Client: A phenylalanine sits on a strand of this site, with leucines nearby and charged residues around them. The target is the ATP synthase epsilon chain from Candidatus Roizmanbacteria.

Target sequence: MKYLNVRILTPEKQVYQGNVQEVTCTTPDGEISILPNHMPLLSLLEDGVVILKEDREDRFFSAGSGFIETDGKEVRILISRAYGQQEIDEEEIKLVRERAQKLLEQYPEKKLRAEAFTMLKRATIDSRILKKLKVKRR

Starting 80-residue minibinder: GRYIRIDFGGNGRKAFRVILELLKARRSPENLRKVLERNGIDVSKISDSDISALKNPRHWTFDSDDNLPVLKSLEIELPQ

Computed backbone of the complex, before any changes:
């Protein structure tokens, strides 16, 4: 079985290292998947879900924007933030959404709106991971 | 051969910012020159054909310490 050696990094630390069968991530042009022996690639990444296909189960990361680099054997993913599925709390997502919605309604100031949209984007990504975990268990 | 080298000095935030700026600028030679200039590269020595090479990631090499996850530098090989 062929594998990719994957590292997920933020500017300050390594968040993951392991061997996986497939990496799926979000680029400006859409979702891409990288398999072993993929041609050399260097691409921007958008906020989204990073999916690592491990032998027995998939692993999910909530990821900020950044870039992905691979030579077909090694993959480096450098992103502004990265946290795994174990760090996602459904109730916290609901609270973050409520706070962001109130900011948009009460304070239409441009700076607060940008912050609120960032909060909503992250909450949406984290919700997608929770949905994928519930479906995968089926 | 000829190359451009940008040192990050172990500063992961600088490395992240600079690499993203270069990647976003790849479709605009003017913007690429501006990013390079801001990072200490003498753009007067970089021809239009050199700019074409900068757009191709096969010429990009990242230098990192095996004991540190932070990128140390980026080298980009220019055509002869």
């Amino acid at each position: 079985m062929k594998y990719l050696n994957v590292r997920i990094l933020t500017p300050e630390k390594q968040v993951y290292q392991g061997n996986v069968q497939e990496v799926t991530c979000t680029t400006p042009d859409g979702e891409i998947s990288i398999l072993p022996n993929h041609m050399p690639l260097l691409s921007l990444l958008e906020d989204g879900v990073v999916i690592l296909k491990e032998d027995r189960e998939d692993r999910f990361f909530s990821a900020g924007s950044g870039f992905i680099e691979t030579d077909g054997k090694e993959v480096r993913i450098l992103i502004s933030r990265a946290y795994g599925q174990q760090e996602i709390d459904e109730e916290e997502i609901k609270l973050v959404r409520e706070r962001a919605q109130k900011l948009l309604e009460q304070y239409p100031e441009k700076k607060l709106r940008a912050e609120a949209f960032t909060m909503l984007k992250r909450a949406t990504i984290d919700s997608r991971i929770l949905k994928k975990l519930k479906v995968k268990r089926r | 051969g000829r190359y451009i080298r940008i040192d990050f000095g172990g500063n992961g935030r600088k490395a992240f910012r600079v690499i993203l700026e270069l990647l976003k600028a790849r479709r605009s030679p003017e913007n690429l020159r501006k990013v390079l200039e801001r990072n200490g590269i003498d753009v007067s020595k970089i021809s239009d054909s050199d700019i074409s090479a900068l757009k191709n990631p096969r010429h990009w090499t990242f230098d990192s310490d095996d004991n540190l996850p932070v990128l140390k530098s980026l080298e980009i090989e220019l055509p002869q």

What does the binder touch?

Consultant: Its first helix lies across the target's Phe67, Leu42, Leu44, Gly66 and Pro11, while its second strand and nearby loops meet the surrounding surface. All structures and outcomes here are computed, and none is confirmed by experiment.

Client: What does F16Y+L20F do in that helix?

Consultant: It is predicted to bind more weakly. The binder's Phe16 nestles among the target's Pro11, Gly66, Leu78, Ile79 and Ser80, and its Leu20 rests on target Gly66. The edited binder has no reliable placement. An added hydroxyl or a bulkier ring may crowd this close fit, but the effects cannot be separated.

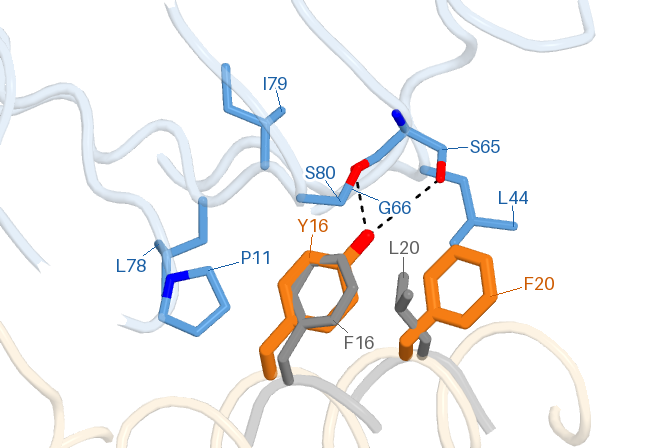
F16Y+L20F near target Pro11, Gly66 and Leu78, with old side chains gray, new ones orange and target residues blue. These views use one predicted model apiece and draw its polar contacts as dashes; a bond that most other predictions lack is treated as absent in the text.

Client: And R13K+P57V?

Consultant: Predicted affinity is about the same, so the parent sequence stays. Like arginine, lysine at binder position 13 forms a salt bridge with target Glu12, suggesting that either positive side chain serves. In a binder loop, Val57 gives up the proline's contact with target Leu42.

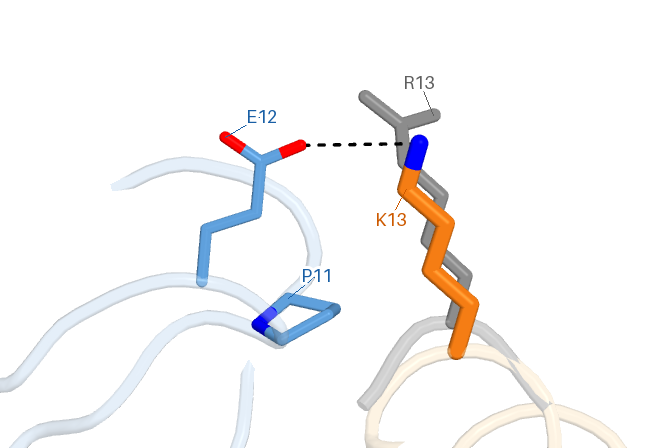
R13K beside target Pro11 and Glu12.

Client: How does L20M+T61L fare?

Consultant: It is a better predicted binder and becomes the parent sequence. The binder's Met20 keeps the leucine's contact with target Gly66, and Leu61, on the second strand, reaches target Phe67, which threonine did not hold. Binder Arg13 adds contacts with target Pro11 and the Ser80 backbone, though binder Trp60 and Phe62 leave target Leu42. Covering the Phe67 ring may help, but neither edit is isolated.

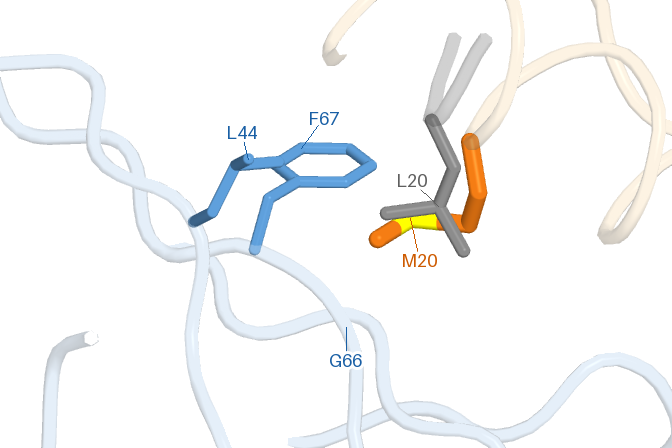
L20M with target Leu44, Gly66 and Phe67.

Client: What about R26E+L61F+D66G?

Consultant: The predicted effect is negative. Binder Arg26 grazes target Leu42, Leu61 meets target Phe67, and Asp66, in a loop, pairs with target Arg76. None of the replacements holds a steady contact. Removing the aspartate also removes a like charge near target Glu74, but any relief seems outweighed.

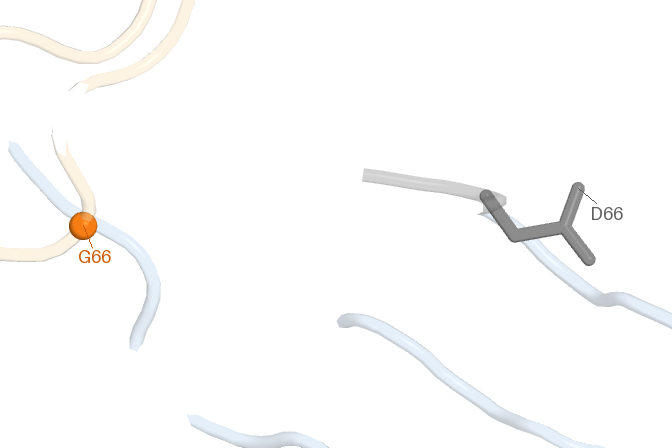
D66G, with the old binder laid onto the new pose and no target residue close enough to draw.

Client: What happens with I19T alone?

Consultant: Predicted binding is essentially unchanged, and the edit is not kept. Ile19 in the binder's first helix leans on target Phe67, whereas the smaller, more polar threonine only brushes it. Binder Phe62 now meets that ring and may compensate.

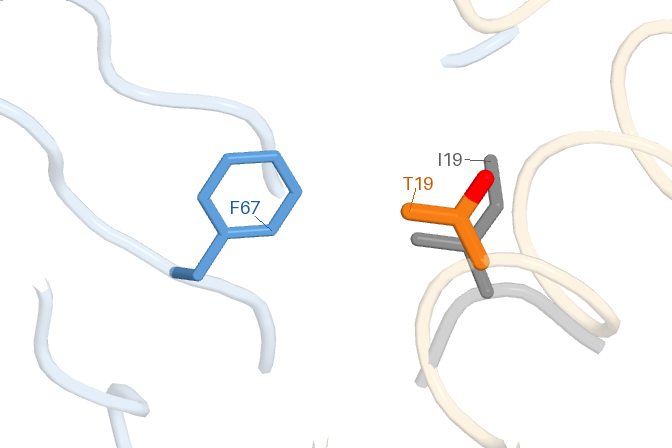
I19T next to target Phe67.

Client: And R13E+L23E+L71Q?

Consultant: Predicted affinity is far lower. Binder Arg13 pairs with target Glu12, helix residue Leu23 sits against target Leu44 and Phe67, and loop residue Leu71 skims target Pro11. After the edits, no dependable pose emerges. Glutamate at 13 would face a like charge, and at 23 would put a charge on an oily surface, so either could be responsible.

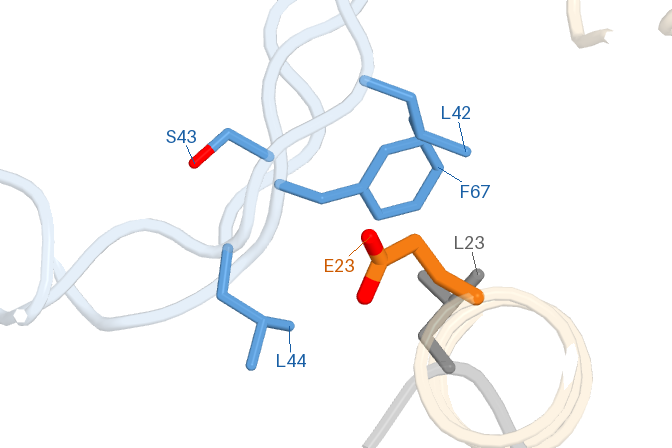
L23E by target Leu42, Ser43, Leu44 and Phe67.

Client: What does R13H+L23H give?

Consultant: A much poorer predicted binder, with a shifted pose. Binder His13 still touches target Pro11, but has a hydrogen bond to Glu12 in place of the salt bridge and loses the bond to Ser80. Binder His23 meets target Leu42 and Leu44 but leaves Phe67. Histidine, polar and mostly uncharged, probably substitutes poorly for the positive charge, the oily side chain or both.

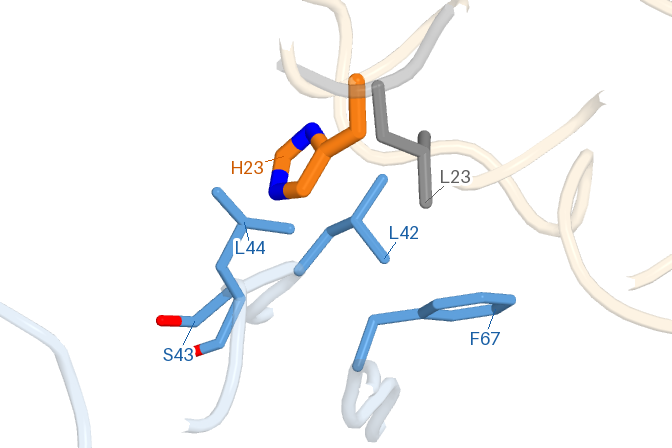
L23H among target Leu42, Ser43, Leu44 and Phe67.

Client: How about F62Q on the second strand?

Consultant: It is predicted to bind more weakly. The binder's Phe62 lies against target Glu69 and Arg76, while glutamine finds no lasting partner, and binder Leu61 also slips off target Phe67. The position seems to need a hydrophobic side chain, even beside charged residues.

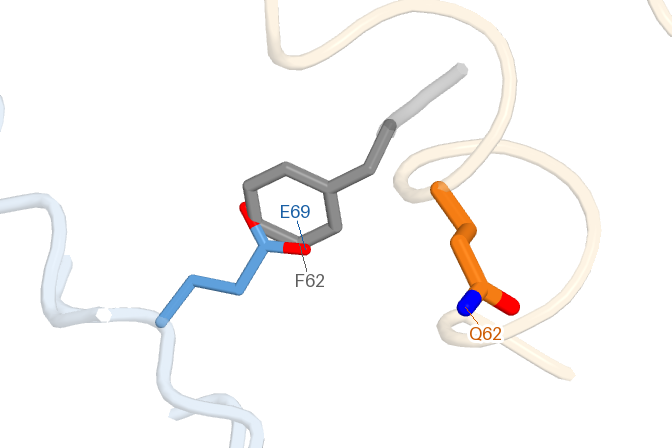
F62Q near target Glu69, with the old binder laid onto the new pose.

Client: And L23I+L61I?

Consultant: The predicted effect is neutral, so the parent sequence stands. Binder Ile23 retains the leucine's contacts with target Leu44 and Phe67 and adds Leu42. Binder Ile61 loses target Phe67, but Met20 spreads onto it. Gains and losses may cancel, with the hydrophobic patch still covered.

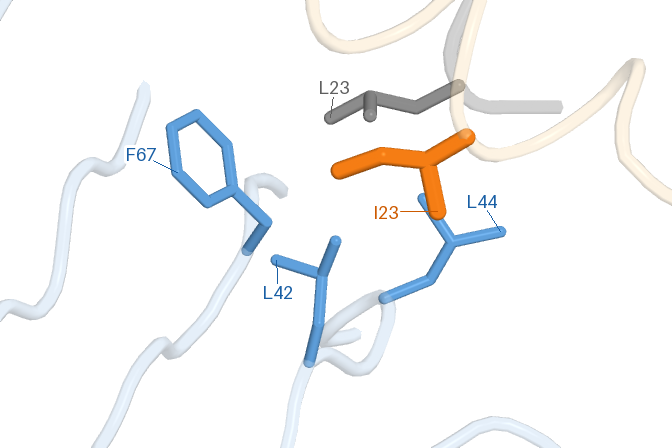
L23I against target Leu42, Leu44 and Phe67.

Client: What comes of G12A+N39L+H59A?

Consultant: This design is predicted to bind more tightly and is the new parent sequence. Binder Gly12 hardly reaches target Pro11, while alanine's methyl group settles against it; alanine also generally stabilizes helices. Binder positions 39, in the second helix, and 59, in a loop, have no steady target contact before or after. Binder Phe16 gains target Phe67 as Leu61 leaves it, and binder Arg26 hydrogen bonds to the target's Leu42 backbone. Ala12 is a plausible contributor, though not an isolated one.

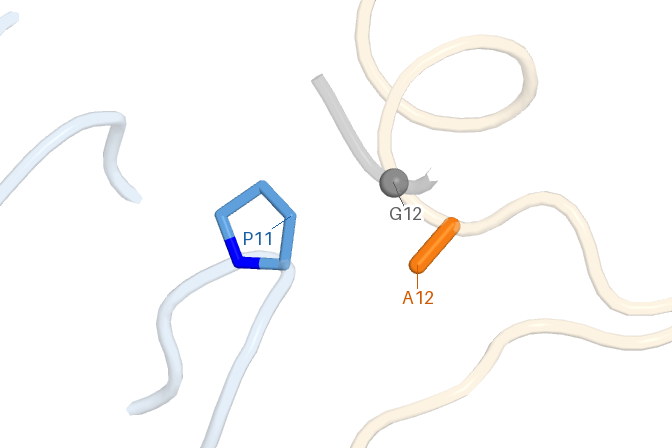
G12A beside target Pro11.

Client: What about A15L?

Consultant: Predicted affinity is much lower. Neither side chain at this position in the binder's first helix holds the target, and binder Arg13 even gains contacts, so the contacts do not explain the drop. Leucine might disturb the binder's own core.

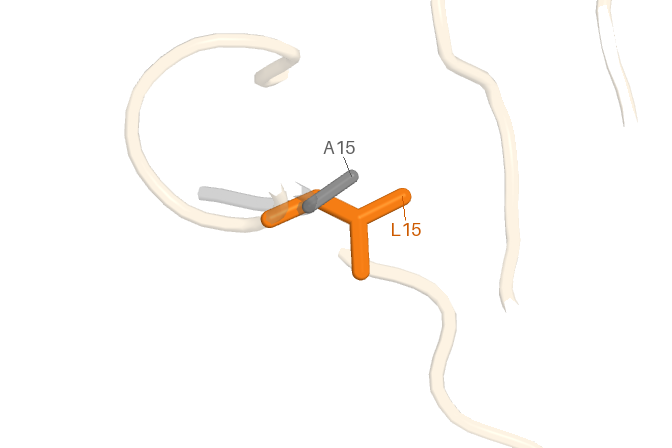
A15L, with no target residue close enough to draw.

Client: And W60R?

Consultant: It makes a poorer predicted binder. Trp60, on the binder's second strand, covers target Leu42, whereas arginine only grazes target Glu69. Binder Phe62 also leaves target Leu42, and binder Pro57 leaves target Pro40 and Leu41. A new salt bridge from binder Asp63 to target Arg7 apparently cannot replace that hydrophobic cover.

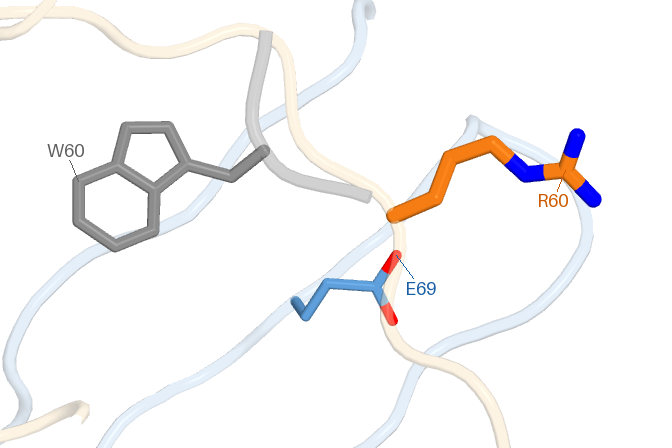
W60R near target Glu69, with the old binder laid onto the new pose.

Client: What if it comes as R13K+R26M+W60R?

Consultant: The predicted effect is negative against the parent sequence. Binder Lys13 preserves the salt bridge to target Glu12, but Met26 loses the arginine's hydrogen bond to the target's Leu42 backbone, and Arg60 again abandons Leu42. W60R is unfavorable alone, so it may account for the result.

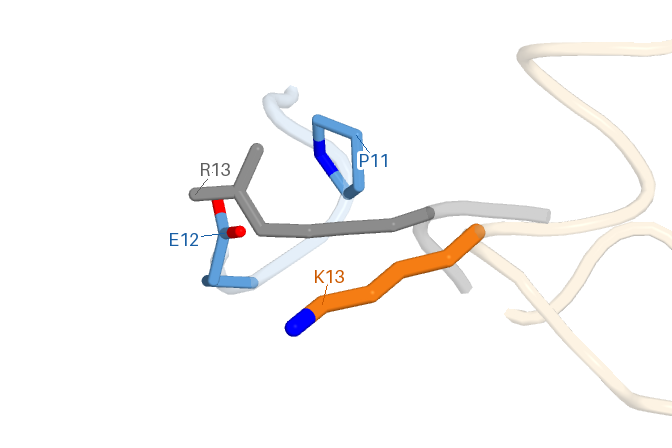
R13K with target Pro11 and Glu12.

Client: How does M20S+R58G+S64D do?

Consultant: It is predicted to bind more weakly. Binder Met20 spans target Leu44, Gly66 and Phe67, a surface that serine scarcely reaches. In the binder's loop, Gly58 all but loses the arginine's contact with target Pro40. On its strand, Asp64 forms salt bridges with target Arg7 and Arg76, where serine only skimmed Arg76. The lost packing probably outweighs those charge pairs.

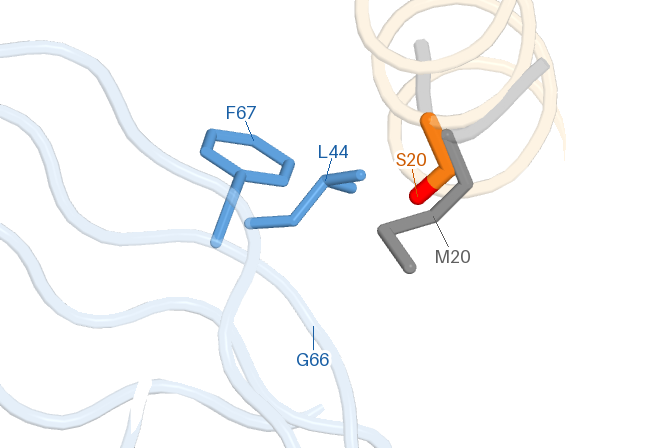
M20S facing target Leu44, Gly66 and Phe67.

Client: And F62I?

Consultant: Predicted affinity is higher, and this becomes the parent sequence. In the previous parent, binder Phe62 touches target Leu42 and Phe67. Isoleucine keeps Phe67 and adds a backbone hydrogen bond to target Arg76. Binder Ser64 also bonds to Arg76, and binder Asp66 meets target Gln14. Unlike glutamine, isoleucine stays hydrophobic, and its branched shape suits a strand, perhaps letting this one lie closer.

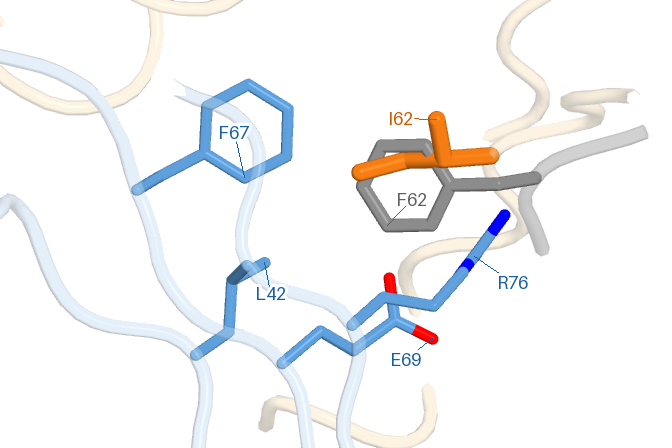
F62I among target Leu42, Phe67, Glu69 and Arg76.

Client: What does A15L+I19T+L71P do?

Consultant: The result is a poorer predicted binder. Binder Leu15 again has no steady contact, and Thr19 still meets target Phe67. Binder Pro71 loses the leucine's hold on target Leu78, and the same loop loses contacts with target Leu9, Glu12 and Gln14. Proline may reshape the loop, but A15L is already unfavorable alone.

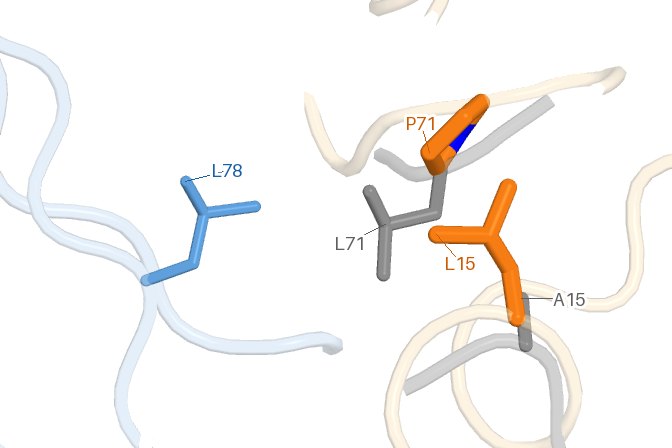
L71P and A15L, with target Leu78.

Client: Which design is best overall?

Consultant: The one carrying G12A+L20M+N39L+H59A+T61L+F62I. It is predicted to bind far more tightly than the start, with a confidently modelled interface.

Final sequence: GRYIRIDFGGNARKAFRVIMELLKARRSPENLRKVLERLGIDVSKISDSDISALKNPRAWLIDSDDNLPVLKSLEIELPQ

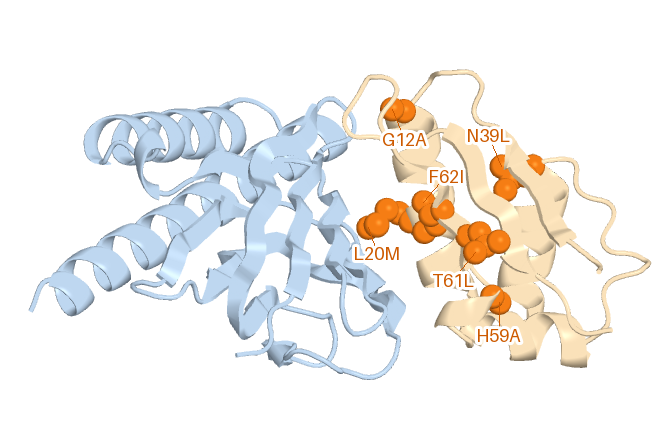
The final complex, with the target pale blue, the binder pale orange and side chains that differ from the start as orange spheres.

Client: So what does this target want from a binder?

Consultant: The predictions favor hydrophobic cover over the target's Phe67, Leu42, Leu44 and Gly66. The binder's helix supplies it through Phe16, Met20 and leucine or isoleucine at 23, while position 19 tolerates threonine. Its strand does best with Trp60 over target Leu42 and Ile62 against target Phe67, with hydrogen bonds to target Arg76 alongside.

At the edge, they favor a positive residue at binder position 13 for target Glu12, and the best design sets Ala12 against target Pro11 and Leu71 against target Leu78. They disfavor leucine at binder position 15, arginine at 60 and glutamine at 62. With less certainty, since those edits come in groups, they also disfavor polar or charged residues at 23, serine at 20, larger side chains at 16 and 20 together, and trading hydrophobic packing for extra salt bridges.